Mutating an antibody Fv against a DUF493 protein

The target is a DUF493 domain-containing protein from Flavobacteriales: MQQNTKDETFYNRFHQQLLESNKWPCVYVFKFIIPSSDSNKGILLDLFENDKVEINVRASSNGKYTSISIVGKFESPEIIVHKHKQASKIPNIIQL

The starting Fv, with heavy (H:) and light (L:) chains each numbered sequentially, is: VH: EVKLVESGGGLVQPGGSLRLSCATSGFTSNRKHLAWVRQPPGKALEWLAFIEDYTESSTTDYSASVKGRFTISRDNSQSILYLQMNTLRAEDSATYYCARIDRYGGGFNYWGQGTLVTVSA VL: QVLMTQTPLSLPVSLGDQASISCRSSQSLIDSIGDNLLEWYLQKPGQSPKLLIYKASNRASGVPDRFSGSGSGTDFTLKISRVEAEDLGVYYCFQTQSIPFTFGGGTKLEIK

Predicted structure:
């Protein structure tokens, strides 16, 4: 079970795609879905505390899931990949 | 420099209303967790309410002692925090503080000086 | 609602003594990732509260290293290794694990 190895290969390819497809700095949209949790929402939002971003948070109609959209202008693809890697540590997060 | 300054306290009769303001300045983060905390004379601190605003939404919660009577809010500029206090009671007499948390679990690292509310017939 | 019980209510000390203040919660303060959501505040006479410790054991910026927090779950302790005159006042524990957030009743640190 080498999930970390596959994740590293995925992130290296993702980094290259970001670098090749965009001029930097550029606007990027993070979209996350988590099972509703004040602690996990707080931890996720803290990843962006020092970034100039617009944040939108919306609960599902039954309250079981929270959708989080974070939009900002970022200096490099390395920042994007780092944010996705840190977010992946949150239990049951979906990164769109 | 980060500053929080409360105002709007004073003497009010039971059943009356009062709106407190907290002027905020010097914050550079887009994320704002703001709260009201009160302290009756000679007694312990009591957390009352928090607000966290997002671009198109906000989250608020209240202590049971004020829920339904008090409303926490911010203006569109997000530079002033309010506490609307309705149906005031003698036990609401206290010094009222506004405070801010920068990070989840990081504590109230910024406090105002407080404003005194006295509810007396 | 989480009840926060501090002991003692009053703690007379001599300058230079070690002081120890206890805080007990009616429920565990451990969050979904293993952090204890417990804070300690000092309120000096006539002043606003000031943050000392967050997440049970982390000193806030500018807090001297003679202050230390410990404990987990429901039992927490604040220690001051050498009490100085500037440390006098009322100490509060505070939990943010469960809404409504609740303070302890306070512990007054005062000179014998």
């Amino acid at each position: 079970m080498q999930q970390n190895t596959k994740d590293e290969t995925f992130y290296n390819r993702f980094h290259q795609q970001l670098l090749e497809s965009n001029k930097w700095p550029c606007v990027y949209v993070f979209k996350f879905i988590i099972p509703s949790s004040d602690s996990n929402k707080g931890i996720l939002l803290d990843l962006f505390e020092n970034d100039k971003v617009e944040i939108n948070v919306r609960a599902s109609s039954n309250g079981k899931y929270t959708s989080i959209s974070i939009v900002g202008k970022f200096e490099s693809p390395e920042i994007i990949v780092h944010k996705h890697k840190q977010a992946s540590k949150i239990p049951n997060i979906i990164q769109l | 420099e980060v500053k929080l300054v409360e105002s709007g306290g004073g003497l009010v009769q039971p059943g009356g209303s009062l709106r407190l303001s907290c002027a905020t300045s010097g914050f550079t983060s887009n994320r704002k967790h703001l709260a009201w905390v009160r302290q009756p004379p000679g007694k312990a601190l009591e957390w009352l309410a928090f607000i966290e605003d997002y671009t198109e939404s906000s989250t608020t919660d209240y202590s049971a002692s004020v829920k339904g009577r008090f409303t926490i809010s911010r203006d569109n500029s997000q530079s002033i925090l309010y506490l609307q206090m309705n149906t005031l009671r003698a036990e609401d007499s206290a010094t009222y503080y506004c405070a801010r948390i920068d990070r989840y679990g990081g504590g109230f690292n910024y406090w105002g000086q407080g404003t005194l509310v006295t509810v007396s017939a | 609602q989480v009840l926060m019980t501090q002991t003692p209510l009053s703690l007379p000390v001599s300058l230079g003594d070690q002081a120890s203040i206890s805080c007990r919660s009616s429920q565990s303060l451990i969050d979904s990732i293993g952090d204890n959501l417990l804070e300690w505040y000092l309120q000096k006479p006539g002043q606003s509260p000031k943050l000392l410790i967050y997440k049970a054991s982390n000193r806030a910026s500018g807090v001297p290293d003679r202050f230390s927090g410990s404990g987990s779950g429901t039992d927490f302790t604040l220690k001051i290794s050498r009490v100085e005159a500037e440390d006098l006042g009322v100490y509060y524990c505070f939990q943010t694990q469960s809404i409504p957030f609740t303070f302890g009743g306070g512990t007054k640190l005062e000179i014998k």

All the structures and binding changes here are computed predictions, not laboratory measurements.

Trial 1. We begin with H:S57V in CDR-H2 and L:I33L in CDR-L1. H:Ser57 hydrogen-bonds to the backbone of Val57 (target residues carry no prefix), and L:Ile33 rests against Ile43. Predicted affinity for the pair is compromised, so the starting design remains our baseline. The variant cannot be placed reliably on the target, though we know valine has no hydroxyl to offer the backbone.

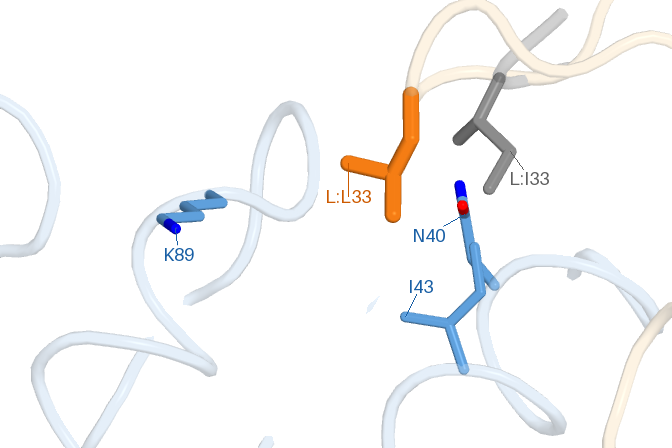
L:I33L is shown near Asn40, Ile43 and Lys89, with the old side chain gray, the new one orange and target residues blue. In every panel, a dashed line is a polar contact in that particular model; the text follows the consensus of the predictions, so the two can differ.

Trial 2. H:D102W replaces a CDR-H3 aspartate that only grazes Glu49. Introduced into the baseline, it produces a predicted loss in binding. No dependable structure emerges to explain why, but simply removing the negative charge is evidently not enough.

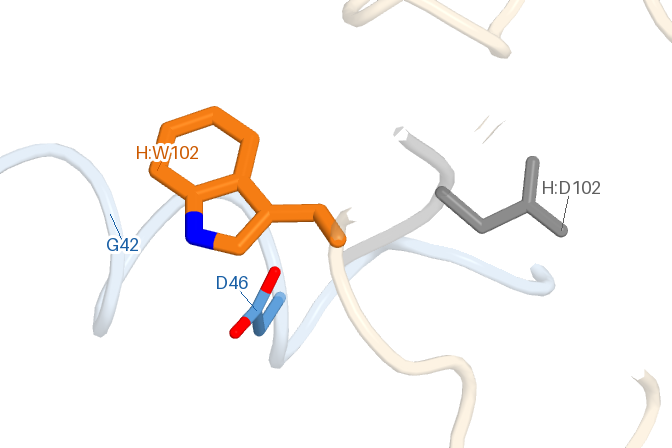
H:D102W is shown with Gly42 and Asp46.

Trial 3. L:S32A removes the CDR-L1 hydroxyl that hydrogen-bonds to Asn40. With this mutation, modelled binding weakens. The new contacts are uncertain, but alanine cannot make that bond, which suggests this position needs a polar group.

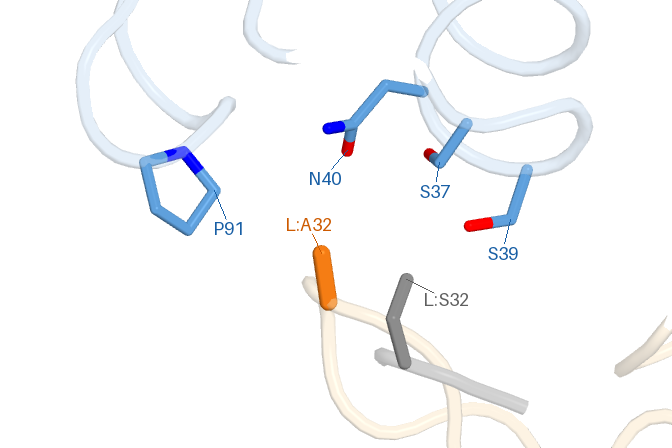
L:S32A appears beside Ser37, Ser39, Asn40 and Pro91.

Trial 4. H:D102R reverses the charge of the aspartate at the fringe of Glu49. Relative to the baseline, it seems to favor complex formation in the prediction, and we carry it forward. H:Arg102 now lies against Glu49, while H:Thr28 gains hydrogen bonds to the backbone of Glu49, Asp51 and Val53. In exchange, H:Thr55 loses its backbone-to-backbone bond with Ile55, H:Glu56 its bond to Asn56, and H:Arg103 its packing against Glu49. Since tryptophan does not help here, positive charge beside an acidic loop is the likely benefit.

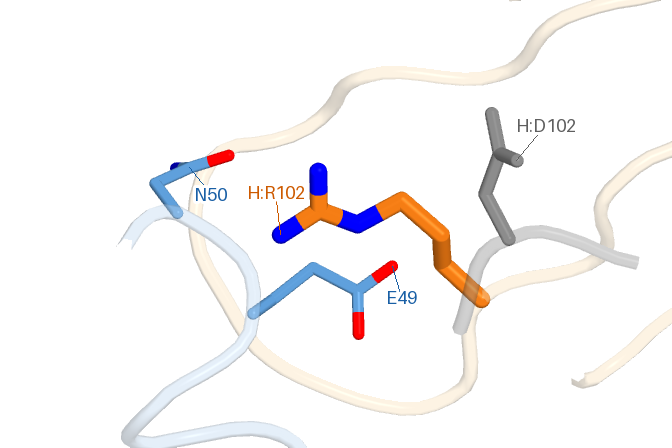
H:D102R is shown with Glu49 and Asn50.

Trial 5. Next come H:N30H and H:R102H. H:Asn30, in CDR-H1, contacts Glu54 and Ile55, hydrogen-bonding to the former and to the latter's backbone; H:Arg102 leans on Glu49. Carrying both histidines, the binder forms a predicted interaction weaker than the baseline's. Its placement is unresolved. Histidine is mostly neutral and may forfeit arginine's attraction to Glu49, but either mutation could be responsible.

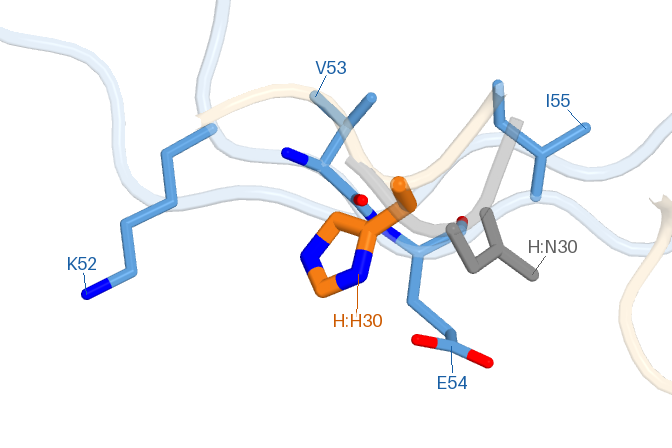
H:N30H is overlaid on the earlier pose, near Lys52, Val53, Glu54 and Ile55.

Trial 6. H:Y54K changes a CDR-H2 tyrosine lying across Leu45, Ile55 and Val57, and L:I33M changes the isoleucine now touching Ile43 and Lys89. The mutations severely compromise predicted affinity. We have no trustworthy pose, but a charged lysine is plausibly a poor substitute for a ring on that hydrophobic patch, and methionine may add to the cost.

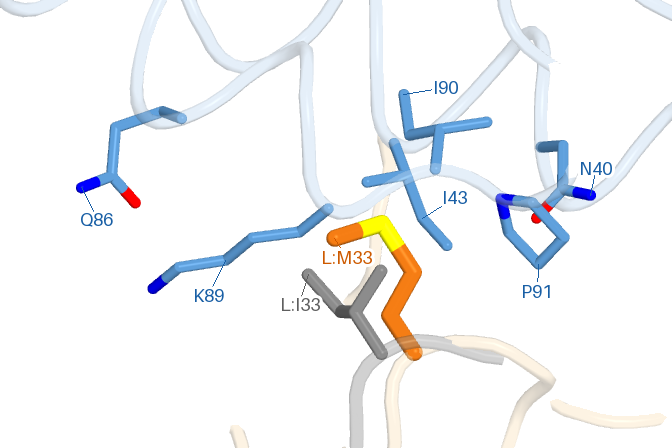
L:I33M is overlaid on the earlier pose, among Asn40, Ile43, Gln86, Lys89, Ile90 and Pro91.

Trial 7. H:S29R puts a long, charged side chain in place of a CDR-H1 serine that sits against Val53. Predicted affinity for this variant is reduced. Arginine may not fit where serine does in this arrangement, although there are no reliable contacts to confirm that.

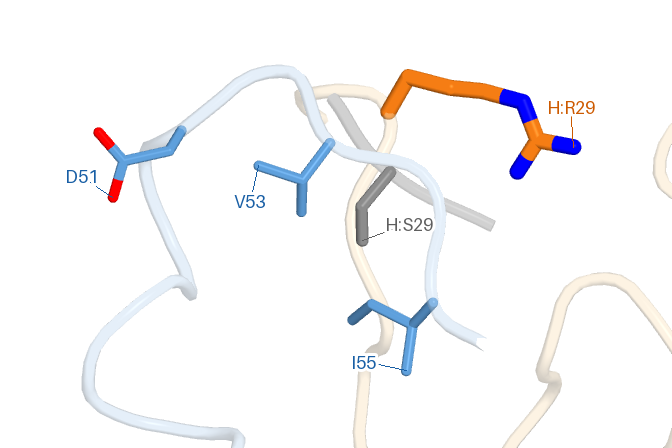
H:S29R appears with Asp51, Val53 and Ile55.

Trial 8. L:I33F swaps the isoleucine against Ile43 and Lys89 for an aromatic residue. Introduced into the baseline, it produces a large loss in computed binding, and this time position L:33 alone is responsible. The bound geometry is unclear; perhaps a broad, rigid ring cannot settle against these helical residues as isoleucine does.

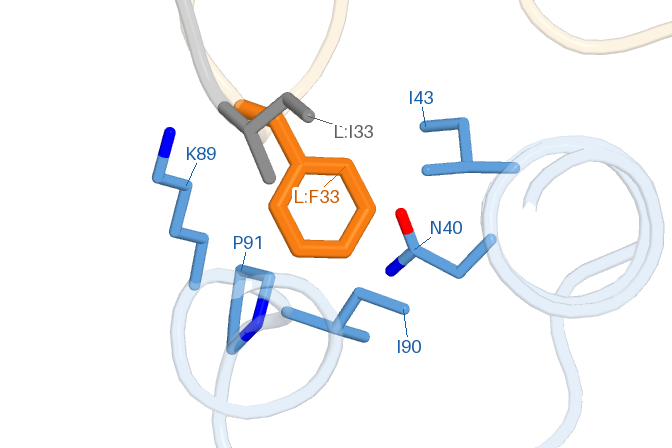
L:I33F is overlaid on the earlier pose, with Asn40, Ile43, Lys89, Ile90 and Pro91.

Trial 9. Now consider H:R31S with L:S32K. H:Arg31, in CDR-H1, touches Leu45 and forms salt bridges with Asp46 and Glu49, while L:Ser32 bonds to Asn40 and contacts Pro91. With these mutations, predicted binding weakens sharply, and no clear pose results. Serine cannot keep the salt bridges and lysine may crowd the Asn40 site, but we cannot separate the effects.

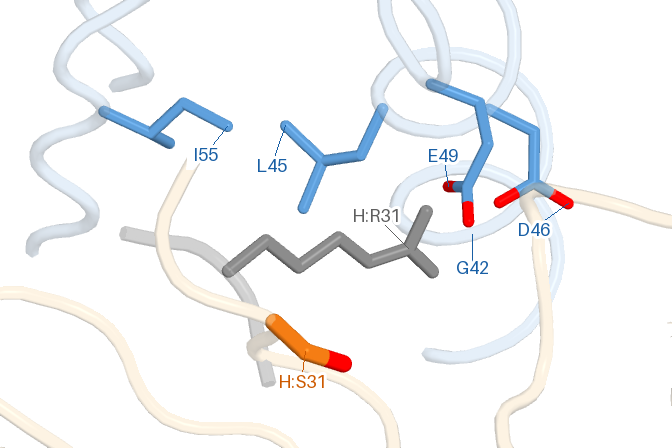
H:R31S is overlaid on the earlier pose, beside Gly42, Leu45, Asp46, Glu49 and Ile55.

Trial 10. H:S29R comes together with H:G105H and H:F108D in CDR-H3. H:Ser29 contacts Val53, H:Gly105 scarcely reaches Asp46, and H:Phe108 rests on Asn50. Relative to the baseline, the trio seems to favor modelled complex formation strongly, and it becomes the new baseline. The binder shifts, bringing H:Arg29 against Glu49 and Asp51. H:His105 hydrogen-bonds to the Ile43 backbone and nestles against Asp46 and Leu47, and H:Asp108 hydrogen-bonds to Asn50. H:His33 gains a backbone hydrogen bond with Glu49, while H:Thr28 trades its hydrogen bonds for packing against Asn50 and Asp51. Because H:S29R alone is unfavorable, its companions probably either outweigh it or allow a pose that suits it.

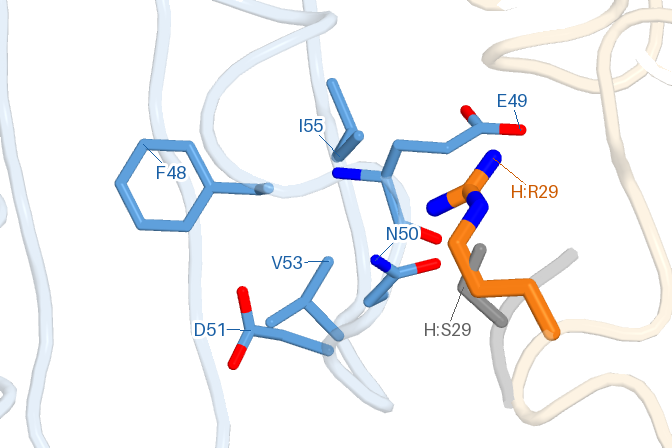
H:S29R is shown with the old binder laid onto the new pose, near Phe48, Glu49, Asn50, Asp51, Val53 and Ile55.

Trial 11. H:Y54R replaces the tyrosine now against Leu45 and Asp46, and H:R103H replaces a CDR-H3 arginine that just brushes Asp46. Carrying both, the binder is predicted to interact more weakly than the baseline. The pose moves: H:Arg54 touches Leu45 and forms a salt bridge with Glu49, and H:His103 meets Asp38 and Ser39. H:Arg29 gains a bond to the Asp51 backbone but loses its packing against Glu49 and Asp51. A new salt bridge apparently need not repay the rearrangement that comes with it.

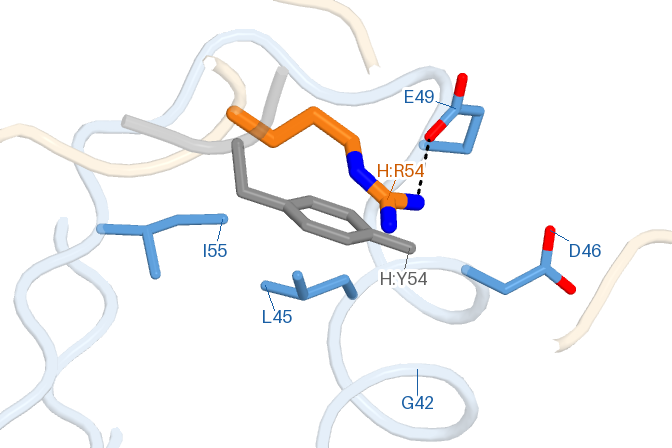
H:Y54R appears with Gly42, Leu45, Asp46, Glu49 and Ile55.

Trial 12. H:K32P alters a CDR-H1 lysine in marginal contact with Glu49, and L:S32N alters the serine that bonds to Asn40 and touches Pro91. The mutations boost predicted affinity, and both join the baseline. L:Asn32 hydrogen-bonds to Ser39 as well as Asn40, while H:Pro32 stays peripheral. H:Arg29 loses its packing against Asp51, as does H:Arg102 against Asp46. The amide's extra bond is an appealing explanation, but proline might also help by stiffening its loop.

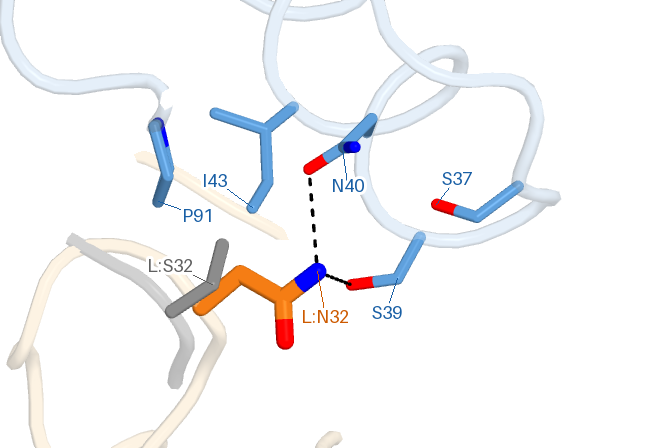
L:S32N is shown among Ser37, Ser39, Asn40, Ile43 and Pro91.

Trial 13. H:D108H and L:D31L replace aspartates, the first hydrogen-bonded to Asn50 and the second, in CDR-L1, resting against Ile43. Predicted affinity for the pair is badly compromised. H:His108 hardly reaches Asn50, and L:Leu31 merely keeps the Ile43 contact. Despite some new contacts elsewhere, H:Arg29 loses its salt bridge with Glu49 and L:Asn32 its bond to Ser39. The loss of these polar links probably accounts for the drop.

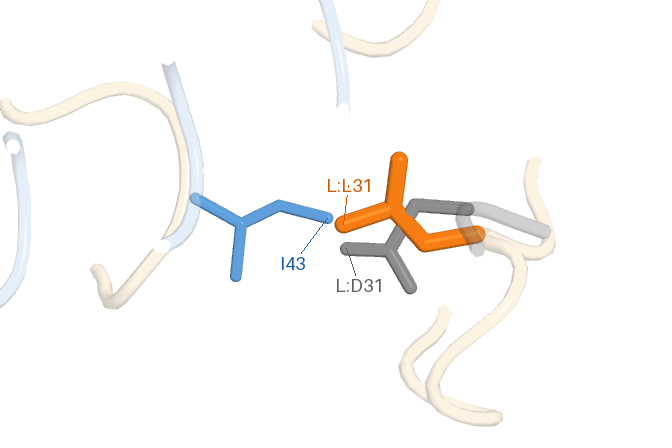
L:D31L is shown beside Ile43.

Trial 14. Here we combine H:Y54M, H:R100Q and H:R103I. H:Tyr54 leans on Leu45, and H:Arg103 skims Asp46. H:Arg100, in CDR-H3, forms a salt bridge with Glu49 and a hydrogen bond with Asn50. Introduced into the baseline, the mutations produce a large predicted loss in binding, with no reliable placement. Neutral glutamine cannot preserve the salt bridge, making it a suspect, though not an isolated one.

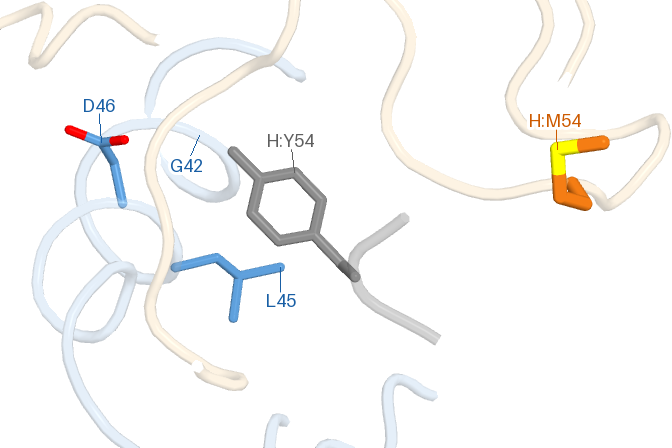
H:Y54M is overlaid on the earlier pose, near Gly42, Leu45 and Asp46.

Trial 15. Take H:R102H, H:D108K and L:I33L together. H:Arg102 holds Asp46 by both its charge and its backbone and lies against Glu49. H:Asp108 bonds to Asn50, and L:Ile33 touches Ile43, Lys89 and Ile90. With these mutations, computed binding weakens greatly. The contacts cannot be read with confidence, but histidine is unlikely to reproduce arginine's hold on Asp46, and the other changes may contribute.

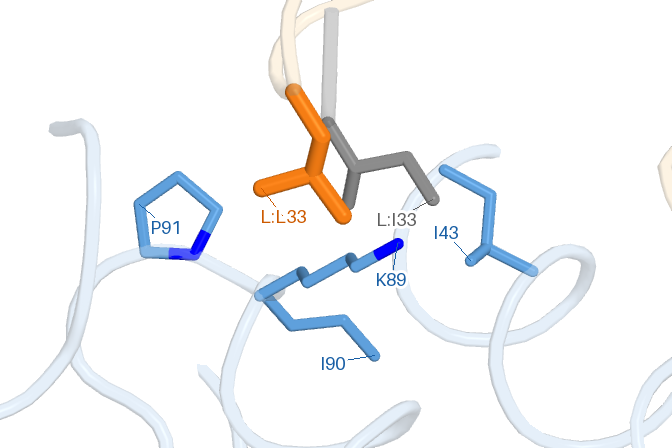
L:I33L is overlaid on the earlier pose, with Ile43, Lys89, Ile90 and Pro91.

Trial 16. H:T28S trims the CDR-H1 threonine lying along Asn50, Asp51 and Lys52, and H:R100L replaces the arginine bonded to Glu49 and Asn50. Carrying both, the binder forms a predicted interaction far weaker than the baseline's. The new residues make only glancing contact with that loop. The salt bridges from H:Arg29 to Glu49 and from H:Arg102 to Asp46 also vanish, as does the packing of L:Asp31 against Ile43. This suggests that gripping the loop supports contacts across the interface.

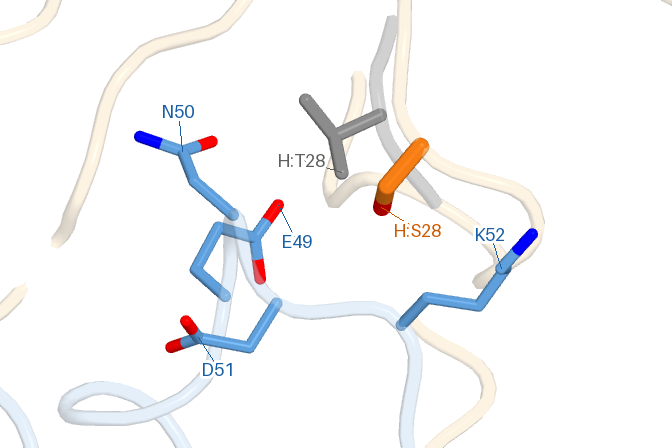
H:T28S appears with Glu49, Asn50, Asp51 and Lys52.

The best design overall is the baseline from trial 12: VH: EVKLVESGGGLVQPGGSLRLSCATSGFTRNRPHLAWVRQPPGKALEWLAFIEDYTESSTTDYSASVKGRFTISRDNSQSILYLQMNTLRAEDSATYYCARIRRYHGGDNYWGQGTLVTVSA VL: QVLMTQTPLSLPVSLGDQASISCRSSQSLIDNIGDNLLEWYLQKPGQSPKLLIYKASNRASGVPDRFSGSGSGTDFTLKISRVEAEDLGVYYCFQTQSIPFTFGGGTKLEIK

It carries H:S29R, H:K32P, H:D102R, H:G105H, H:F108D and L:S32N. Its interface is modelled with confidence, and its predicted binding is far better than the starting design's.

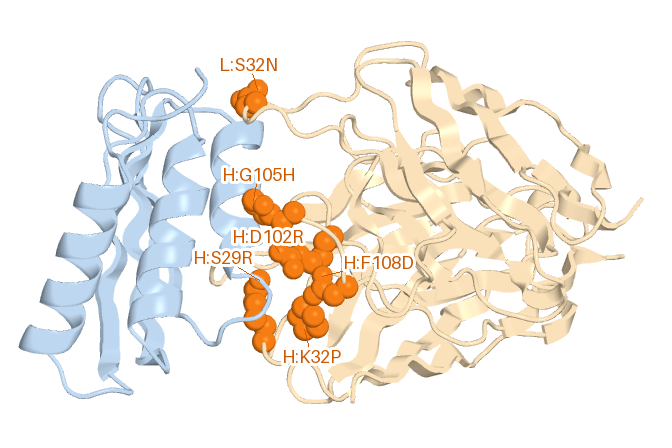
The final complex has the target in pale blue, the binder in pale orange and the side chains that differ from the start as orange spheres.

So what does this target want? The predictions favor positive charge around Asp46 and Glu49, supplied by H:Arg29, H:Arg100 and H:Arg102, with H:His33 also bonding to Glu49. They favor polar partners along the adjoining loop, H:Asp108 at Asn50 and H:Thr28 from Asn50 to Lys52. On the helix, they favor rings, with H:Tyr54 against Leu45 and H:Tyr104 and H:His105 around Ile43 and Asp46. From the light chain, they favor a small hydrogen-bonding residue such as L:Asn32 for Ser39 and Asn40, and the compact, branched L:Ile33 against Ile43, Lys89 and Ile90.

The clearest things to avoid are tryptophan at H:102, alanine at L:32 and phenylalanine at L:33. Combined mutations also argue, less directly, against replacing H:Tyr54, H:Arg31, H:Arg100 or H:Asp108. And positive charge needs the right setting: the predictions favor H:Arg29 only when it arrives with the CDR-H3 changes and a shifted pose.